# Mutating a nanobody against an NlpE C-terminal OB domain protein

The surface this nanobody covers is a patch of beta strands and neighbouring loops, with exposed aliphatic and aromatic side chains and a few charged ones. It belongs to an NlpE C-terminal OB domain-containing protein from Flavobacteriaceae.

Target sequence: MKKLITLLLLIAFVSCKTDQGEPLTGDFVYYADAAVFQVGNDIHGVILNDKVEDIAKQAKAFQKEPTDMVKIEVLGELIPKAEQEEGWPYKLKINKVISVSALESNRNDVIKLGK

Starting nanobody: QLQLQESGPGLVKPSETLSLTCTVSGGSSDVSKLSWSWIRQPPGKGLEWIGHIFLGRFTNYNPSLKNRVTISVDTSKNQFSLKLSSVTAADTAVYYCARDKNIFGGIDSRGQGTLVTVSS

Predicted structure:
Amino acid sequence: MKKLITLLLLIAFVSCKTDQGEPLTGDFVYYADAAVFQVGNDIHGVILNDKVEDIAKQAKAFQKEPTDMVKIEVLGELIPKAEQEEGWPYKLKINKVISVSALESNRNDVIKLGK
Amino acid sequence: QLQLQESGPGLVKPSETLSLTCTVSGGSSDVSKLSWSWIRQPPGKGLEWIGHIFLGRFTNYNPSLKNRVTISVDTSKNQFSLKLSSVTAADTAVYYCARDKNIFGGIDSRGQGTLVTVSS
């Protein structure tokens, strides 16, 4: 019983870090061959790939302006930048798209970064 | 042809705020639509990245400076600006504005630079 419970906890913990990465929910925008992902106060640059292209296509249904953010749920990996590299501290690699939807508070809500 | 021009005071007193403006013109020049950086080179030292702004609102700053740095845009004048508060002699440098190659790093184009001296 205890060994089975311990194994289940380990499986659940491993399931949070699958080959497709960890579950991440946040705000996303793609514009002019660049993309960012925001979770709370953290902003990550997003590595462009076919998953990002798919998100950008779906996002159009929720955008009034091309630079409006949308909410996404994905499986992905946060890759730290090289120690001497400049720019965003982490890069997000998106491996699977779970959902794309409107922002929770207002469809064109302003993200209050730093204030 | 893209052009970037730094402007602002060349002399700033210790403890005051350094304030620079970059005026951008030419092709692919909308400061609210791309990624734009401030960098500096202290005398006799290498280039130091200060921070950048993407889409006129998503900022990322060098951790060593982050509490003193603000980068912002003025879309009506197509300018982006640097404010660096509480300056000391260590902030004496040539300051450059630049268009980023992408949001992960790299500089596509750079202004000519402007020397700012922090001195009494």
């Amino acid at each position: 019983m205890k060994k089975l419970i311990t194994l289940l906890l380990l499986i659940a913990f491993v399931s949070c870090k699958t080959d497709q990465g960890e579950p991440l929910t946040g705000d996303f925008v793609y514009y002019a061959d660049a993309a960012v992902f925001q979770v709370g106060n953290d902003i990550h640059g997003v590595i462009l790939n076919d998953k990002v292209e798919d998100i950008a296509k779906q996002a159009k249904a929720f955008q009034k302006e091309p630079t409006d953010m949308v909410k996404i749920e994905v499986l992905g990996e946060l890759i730290p930048k090289a120690e001497q590299e400049e720019g965003w501290p982490y890069k997000l690699k998106i491996n699977k798209v779970i959902s794309v939807s409107a922002l929770e508070s207002n469809r064109n809500d302003v993200i209050k970064l730093g204030k | 042809q893209l052009q970037l021009q730094e402007s602002g005071p060349g002399l700033v007193k210790p403890s005051e705020t350094l304030s620079l403006t970059c005026t951008v013109s030419g092709g692919s020049s909308d400061v609210s639509k791309l990624s734009w950086s401030w960098i500096r080179q202290p005398p006799g030292k290498g280039l130091e990245w200060i921070g950048h702004i993407f889409l006129g609102r998503f900022t990322n700053y060098n951790p060593s400076l982050k509490n003193r740095v603000t980068i912002s845009v003025d879309t009506s004048k197509n300018q982006f600006s640097l404010k660096l508060s509480s300056v000391t002699a260590a902030d004496t440098a040539v300051y450059y504005c630049a268009r980023d190659k992408n949001i992960f790093g790299g500089i596509d184009s750079r202004g000519q630079g402007t020397l700012v001296t922090v001195s009494s």

All structures and effects on binding here are computed, so treat them as plausible guesses rather than measurements. Numbering runs sequentially along each chain, without an antibody scheme. Each step is compared with the working design, meaning the best one so far.

## Step 1: Lys33 to Gln, His52 to Arg, Gly105 to Val

In the binder, Lys33 (CDR1) rests against target Tyr31, His52 (CDR2) packs and hydrogen bonds with target Trp88, and Gly105 (CDR3) grazes target Glu86. If these mutations go ahead, the working design is predicted to remain the better binder by far.

The variant has no reliable pose. Arginine may fit poorly against Trp88, but the three effects can't be separated.

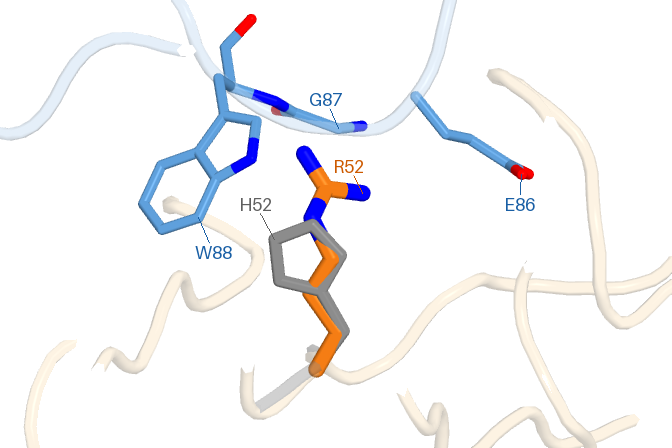
His52 to Arg, overlaid on the earlier pose, with the old side chain gray, the new one orange, and target Glu86, Gly87 and Trp88 blue. Only one of the repeated predictions is pictured each time, with dashes for its possible hydrogen bonds; the text follows the consensus of the predictions, so the two can differ.

## Step 2: Asn60 to Leu

Asn60 in CDR2 hydrogen bonds to the backbone of target Gly87 and leans on Trp88. With leucine there, predicted binding heads downward.

No dependable complex emerges. Leucine is similar in size but has no amide, so losing that hydrogen bond is the likely cost.

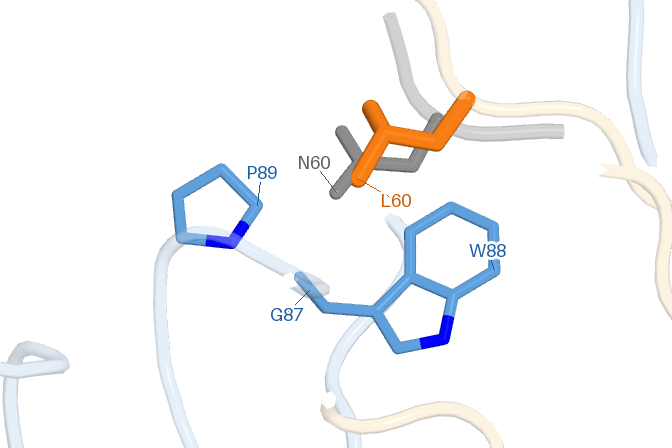
Asn60 to Leu beside target Gly87, Trp88 and Pro89.

## Step 3: Leu55 to Tyr, Asn60 to Asp, Phe104 to Leu

Leu55 in CDR2 touches target Val29, Tyr31 and Thr67, and Asn60 holds the target's Gly87 backbone. Phe104 in CDR3 covers target Gly45, Val46, Ile47 and Lys91. Introducing these mutations lowers predicted affinity.

The variant's placement is uncertain, and with three contact sites altered, any could be responsible.

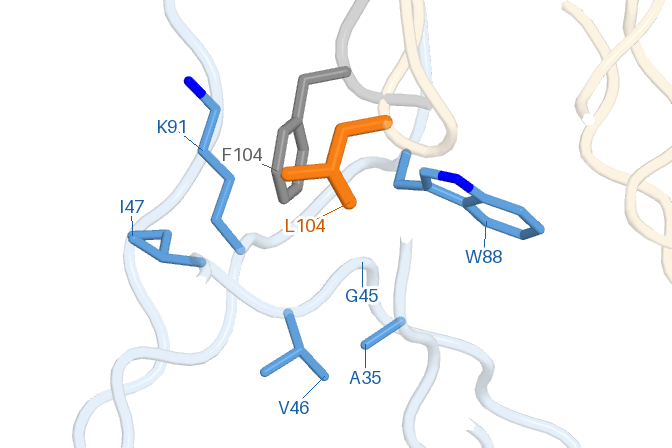
Phe104 to Leu, overlaid on the earlier pose, near target Gly45, Val46, Ile47 and Lys91.

## Step 4: Phe58 to Ile, Asn60 to Pro, Ile103 to Phe

Phe58 in CDR2 sits on target Val29, Val36, Ile43 and Met69, while Asn60 bonds to target Gly87. Ile103 in CDR3 contacts target Ala34 and Trp88, and its backbone hydrogen bonds to the latter. It would seem that this trio leaves modelled affinity far lower.

There is no trustworthy pose to inspect. Isoleucine may cover the hydrophobic patch less well, and proline may distort CDR2.

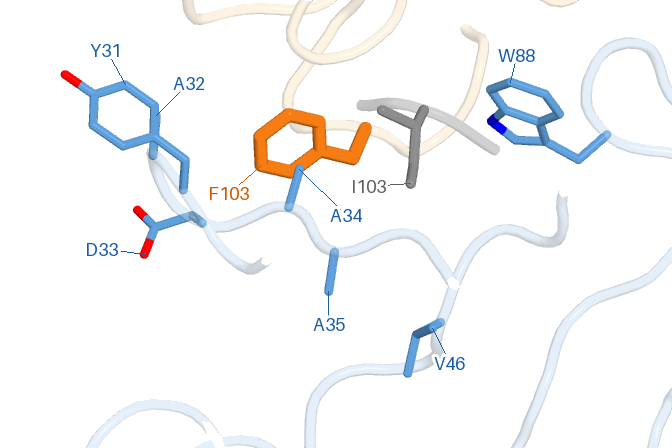
Ile103 to Phe, overlaid on the earlier pose, near target Asp33, Ala34 and Trp88.

## Step 5: Ser35 to Asn

Ser35 in CDR1 makes no lasting contact with the target. Introduced here, asparagine gives a predicted affinity that is about the same, and the working design keeps serine.

Asparagine doesn't engage the target either, which probably explains the tolerance.

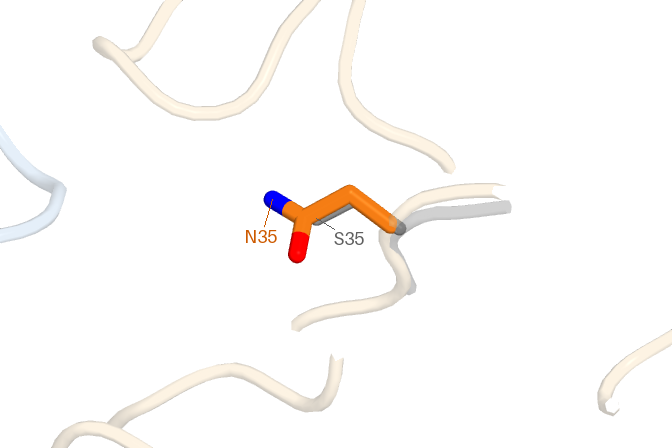
Ser35 to Asn, with no target residue close enough to draw.

## Step 6: Lys33 to Ser, Ile103 to Phe

Binder Lys33 lies against target Tyr31, and binder Ile103 against target Ala34 and Trp88. If both mutations go ahead, the working design is expected to outperform the variant by a wide margin.

The pose is unresolved. Serine is probably too short to replace lysine's packing, and phenylalanine may not fit where isoleucine does.

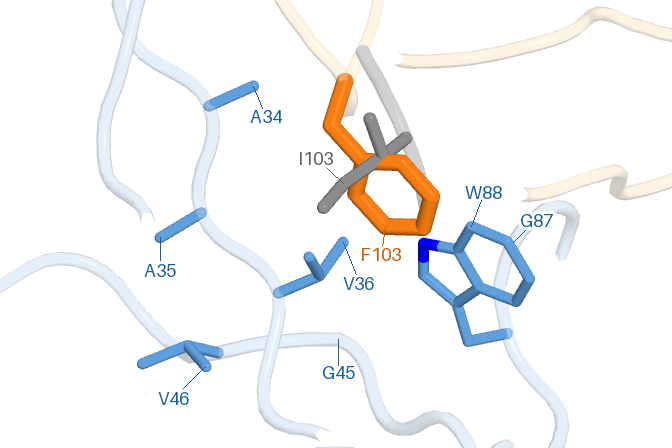
Ile103 to Phe among target Ala34, Val36, Val46 and Trp88.

## Step 7: Ile103 to Phe

Now binder Ile103, the partner of target Ala34 and Trp88, changes alone. Introducing phenylalanine lowers computed affinity.

Again no convincing pose appears. In this background, the larger ring may disturb how CDR3 sits against Trp88.

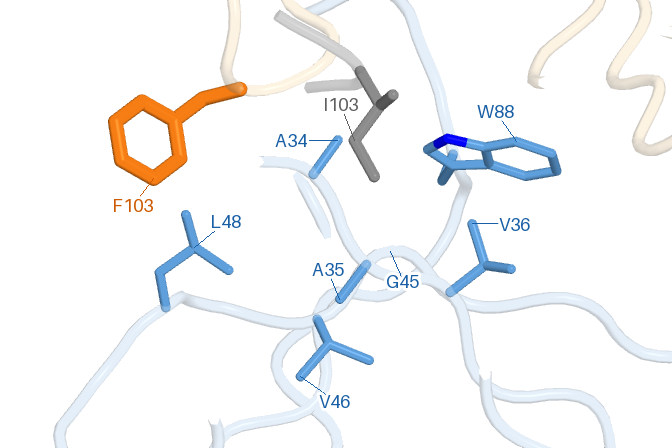
Ile103 to Phe, overlaid on the earlier pose, near target Ala34, Leu48 and Trp88.

## Step 8: Ser35 to Asp, Ile103 to Phe

The same replacement beside target Ala34 and Trp88 comes with an acid at binder position 35, where serine has no stable target contact. It would seem that the pair leaves predicted affinity higher, and both enter the working design.

The pose shifts. Neither new residue holds the target steadily and binder Phe104 leaves target Gly45 and Val46, but binder Arg99 gains a salt bridge to target Asp33. Only Asp35 distinguishes this from step 7, so it makes the difference alongside Phe103, perhaps by reorganizing CDR3.

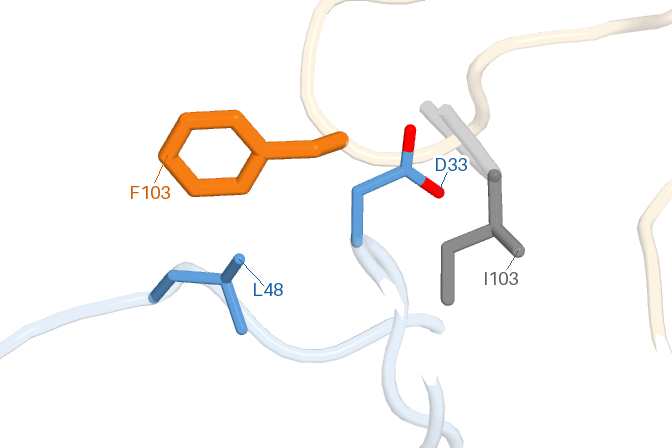
Ile103 to Phe near target Asp33 and Leu48, with the old binder overlaid on the new pose.

## Step 9: Thr59 to Ala, Gly105 to Arg

Thr59 in CDR2 just brushes target Trp88, and Gly105 in CDR3 has no consistent partner. With these mutations, predicted binding heads steeply downward.

The variant can't be placed reliably, and the old contacts don't explain the drop. CDR3 may need glycine's flexibility, which would also fit step 1, though neither step isolates it.

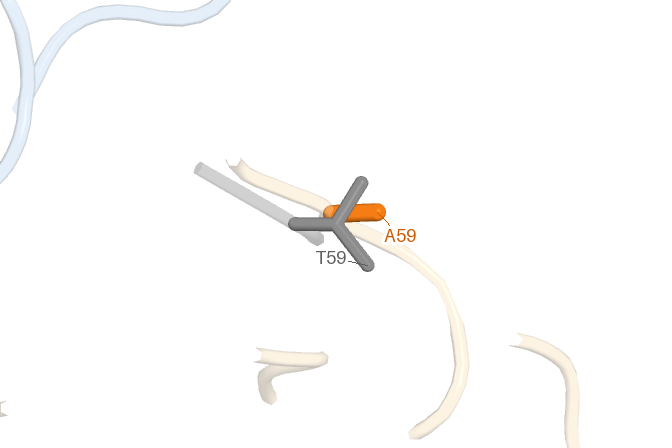
Thr59 to Ala, with no target residue within drawing range.

## Step 10: Phe104 to Arg

Since the pose shifted, binder Phe104 has no firm hold on the target. Introduced in its place, arginine gives an improved predicted affinity and is carried forward.

Arg104 only skims target Glu85 and Lys91, too little to explain the gain. A positive charge may simply suit this rather acidic neighbourhood better than an unengaged ring.

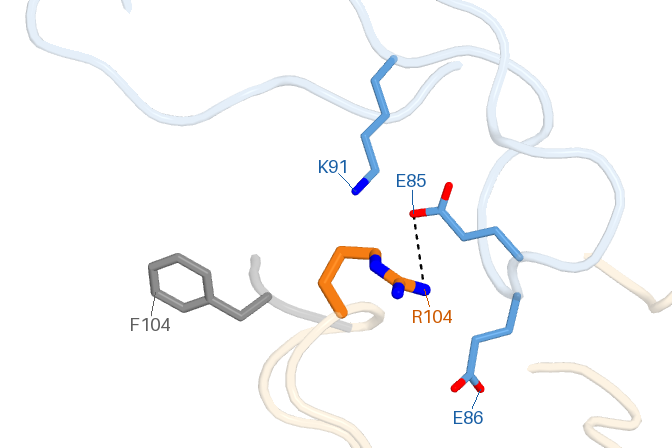
Phe104 to Arg near target Glu85, Glu86 and Lys91, with the old binder overlaid on the new pose.

## Step 11: Asp100 to Gly

Asp100 in CDR3 has no persistent target contact. If the change to glycine goes ahead, the working design is predicted to stay the better binder.

Glycine makes no steady contact either, so the cause is presumably indirect, such as a floppier loop.

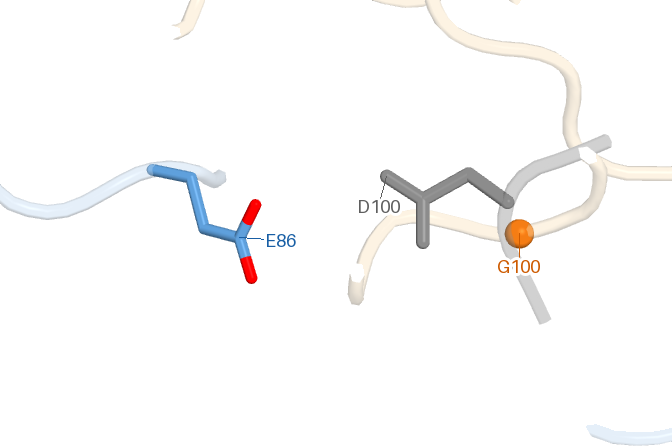
Asp100 to Gly near target Glu86.

## Step 12: Thr59 to Phe, Arg99 to Val, Lys101 to Arg

Binder Thr59 lightly touches target Ile43 and Trp88. In CDR3, Arg99 forms the salt bridge to target Asp33, which Lys101 only grazes. For the three together, the direction of predicted binding is sharply downward.

The binder sits differently: Phe59 and Val99 have no stable contacts, and Arg101 merely brushes target Tyr31 and Ala32. The lost salt bridge is a plausible cause, though not an isolated one.

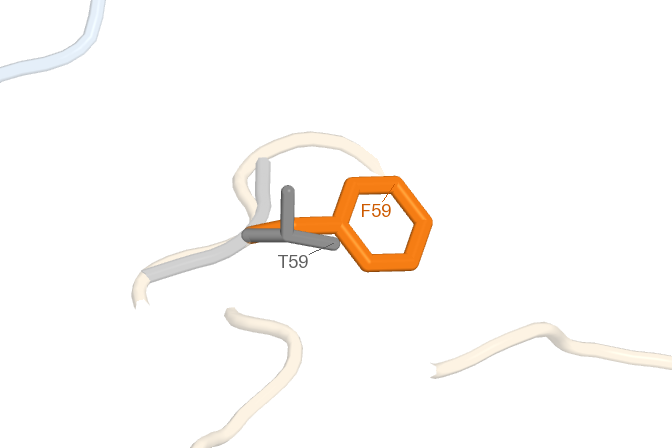
Thr59 to Phe, with the old binder overlaid on the new pose and no target residue near enough to draw.

## Step 13: His52 to Met, Phe103 to Arg

Binder His52 rests on target Trp88, while Phe103 has no regular partner. Introducing both mutations greatly lowers expected affinity.

No clear pose results. Step 1 also replaces His52 and fares similarly, hinting that its ring matters against Trp88, but other mutations confound both cases.

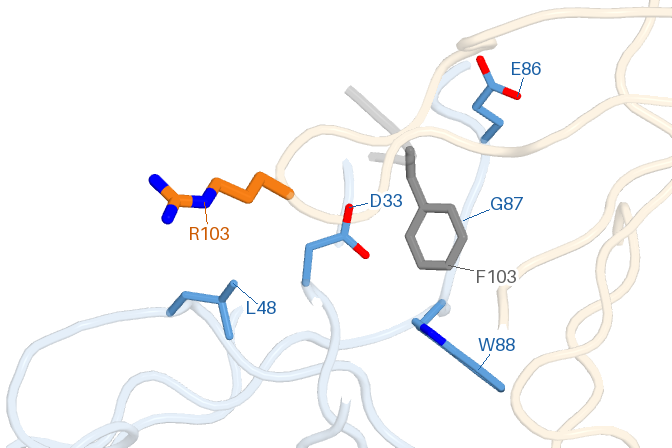
Phe103 to Arg, overlaid on the earlier pose, near target Asp33, Leu48 and Trp88.

## Step 14: Asp35 to Asn

Binder Asp35 has no steady contact with the target, and asparagine keeps its shape while removing its charge. It would seem that this leaves predicted affinity far lower.

Asn35 also stays off the target. Binder Arg57 regains a hydrogen bond to the target's Thr67 backbone, but Arg99 loses its salt bridge to target Asp33. Together with steps 5 and 8, this suggests that the negative charge helps position Arg99.

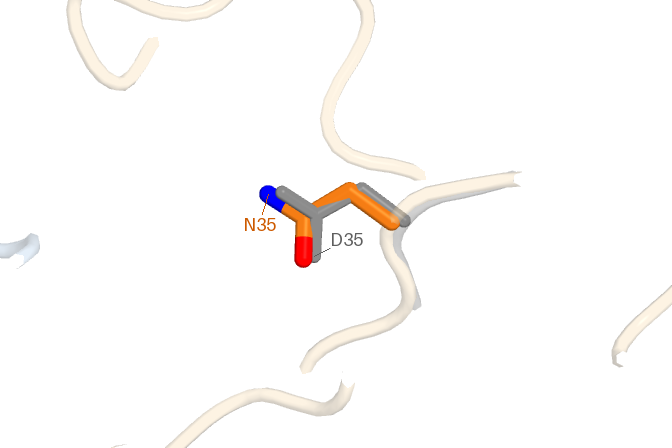
Asp35 to Asn, with no target residue close enough to show.

## Step 15: Lys101 to Arg

Binder Lys101 makes only glancing contact with target Asp33. Introduced alone, arginine gives a roughly conserved predicted affinity, so lysine stays.

Arg101 does form a salt bridge to Asp33. It may add little because Arg99 already pairs with that charge.

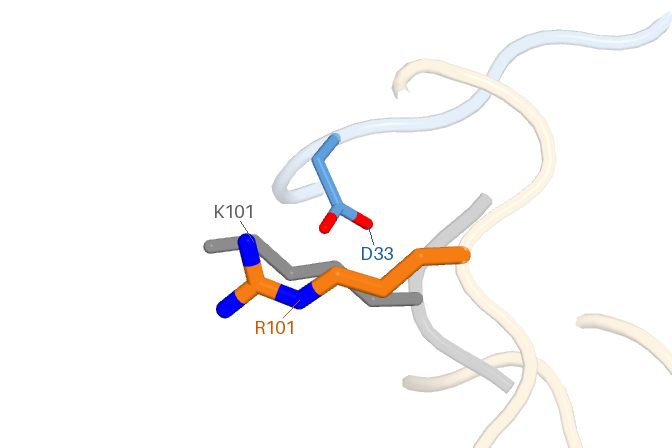
Lys101 to Arg beside target Asp33.

## Step 16: Phe54 to Tyr, Lys101 to Arg, Phe103 to Tyr

Phe54 in CDR2 lies on target Ala34, Ala35 and Val36, Lys101 grazes target Asp33, and binder Phe103 remains unengaged. If these mutations go ahead, the working design is predicted to be outperformed, so all three are kept.

Tyr54 hydrogen bonds to the backbone of target Tyr31 and Ala34 while still touching Ala34 and Val36. Arg101 packs and forms a salt bridge with target Asp33. Tyr103 covers target Gly45, Val46, Ile47 and Lys91, the patch Phe104 originally occupied. Binder Asn102 now meets target Ala34, and Arg57 and Arg104 gain hydrogen bonds to the target's Thr67 backbone and Tyr30, respectively.

Since Arg101 alone is neutral, one or both tyrosines probably contribute, possibly in concert with it.

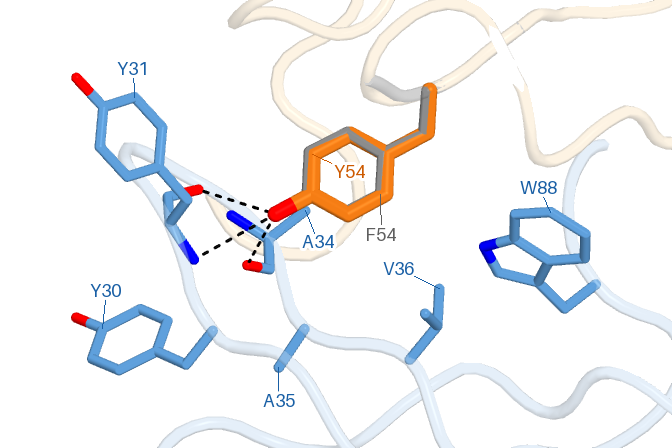
Phe54 to Tyr among target Tyr31, Ala34, Ala35 and Val36.

## Step 17: Tyr54 to Trp, Ile107 to Asn

Binder Tyr54 bonds to the target backbone at Tyr31 and Ala34, while Ile107 in CDR3 has no lasting target contact. With this pair, predicted binding moves far downward.

Trp54 spreads over target Val29, Tyr31, Ala34, Ala35 and Val36 without those hydrogen bonds. Binder Asn60 picks up target Pro89, but Arg99 and Arg101 both lose target Asp33. Either the bulkier ring or a CDR3 unsettled by Asn107 could be the cause.

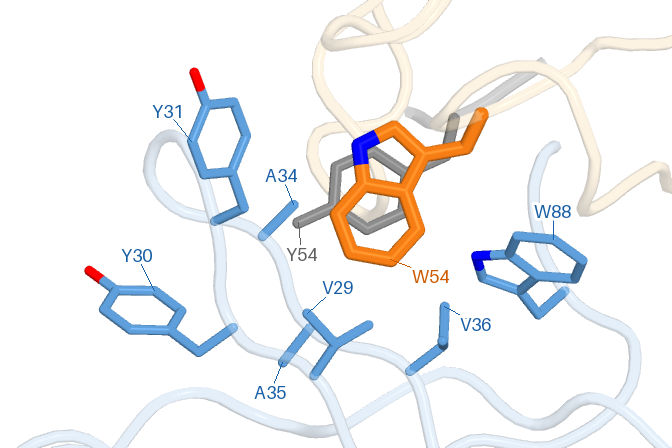
Tyr54 to Trp among target Val29, Tyr31, Ala34 and Val36.

## What the target wants from a binder

The best design comes from step 16 and is predicted to bind far better than the start, with a confidently modelled interface. It carries Ser35 to Asp, Phe54 to Tyr, Lys101 to Arg, Ile103 to Tyr and Phe104 to Arg.

Final nanobody: QLQLQESGPGLVKPSETLSLTCTVSGGSSDVSKLDWSWIRQPPGKGLEWIGHIYLGRFTNYNPSLKNRVTISVDTSKNQFSLKLSSVTAADTAVYYCARDRNYRGGIDSRGQGTLVTVSS

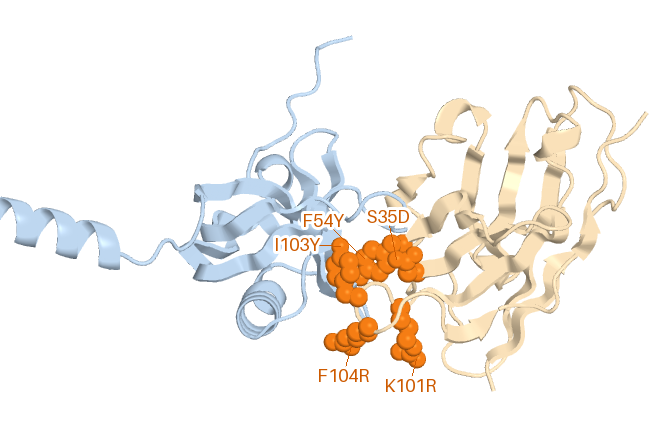
The final complex, with the target pale blue, the binder pale orange and side chains that differ from the start as orange spheres.

The predictions favor hydrophobic cover for the target's strands: binder Leu55 and Phe58 around target Val29, Tyr103 over target Gly45 to Ile47, and Tyr54 combining a ring with hydrogen bonds to the backbone. They also favor arginines at 99, 101 and 104, all of which finally form salt bridges with target Asp33, apparently supported by an acid at binder position 35. Along the target's Glu86 to Trp88 loop, the favored design retains framework Trp49, His52 and the amide of Asn60.

On the same predictions, avoid neutralizing Asp35, putting leucine at 60 or putting glycine at 100. Replacing binder Lys33, His52, Arg99 or Gly105, or enlarging Tyr54, also looks risky, although that evidence comes only from combined mutations.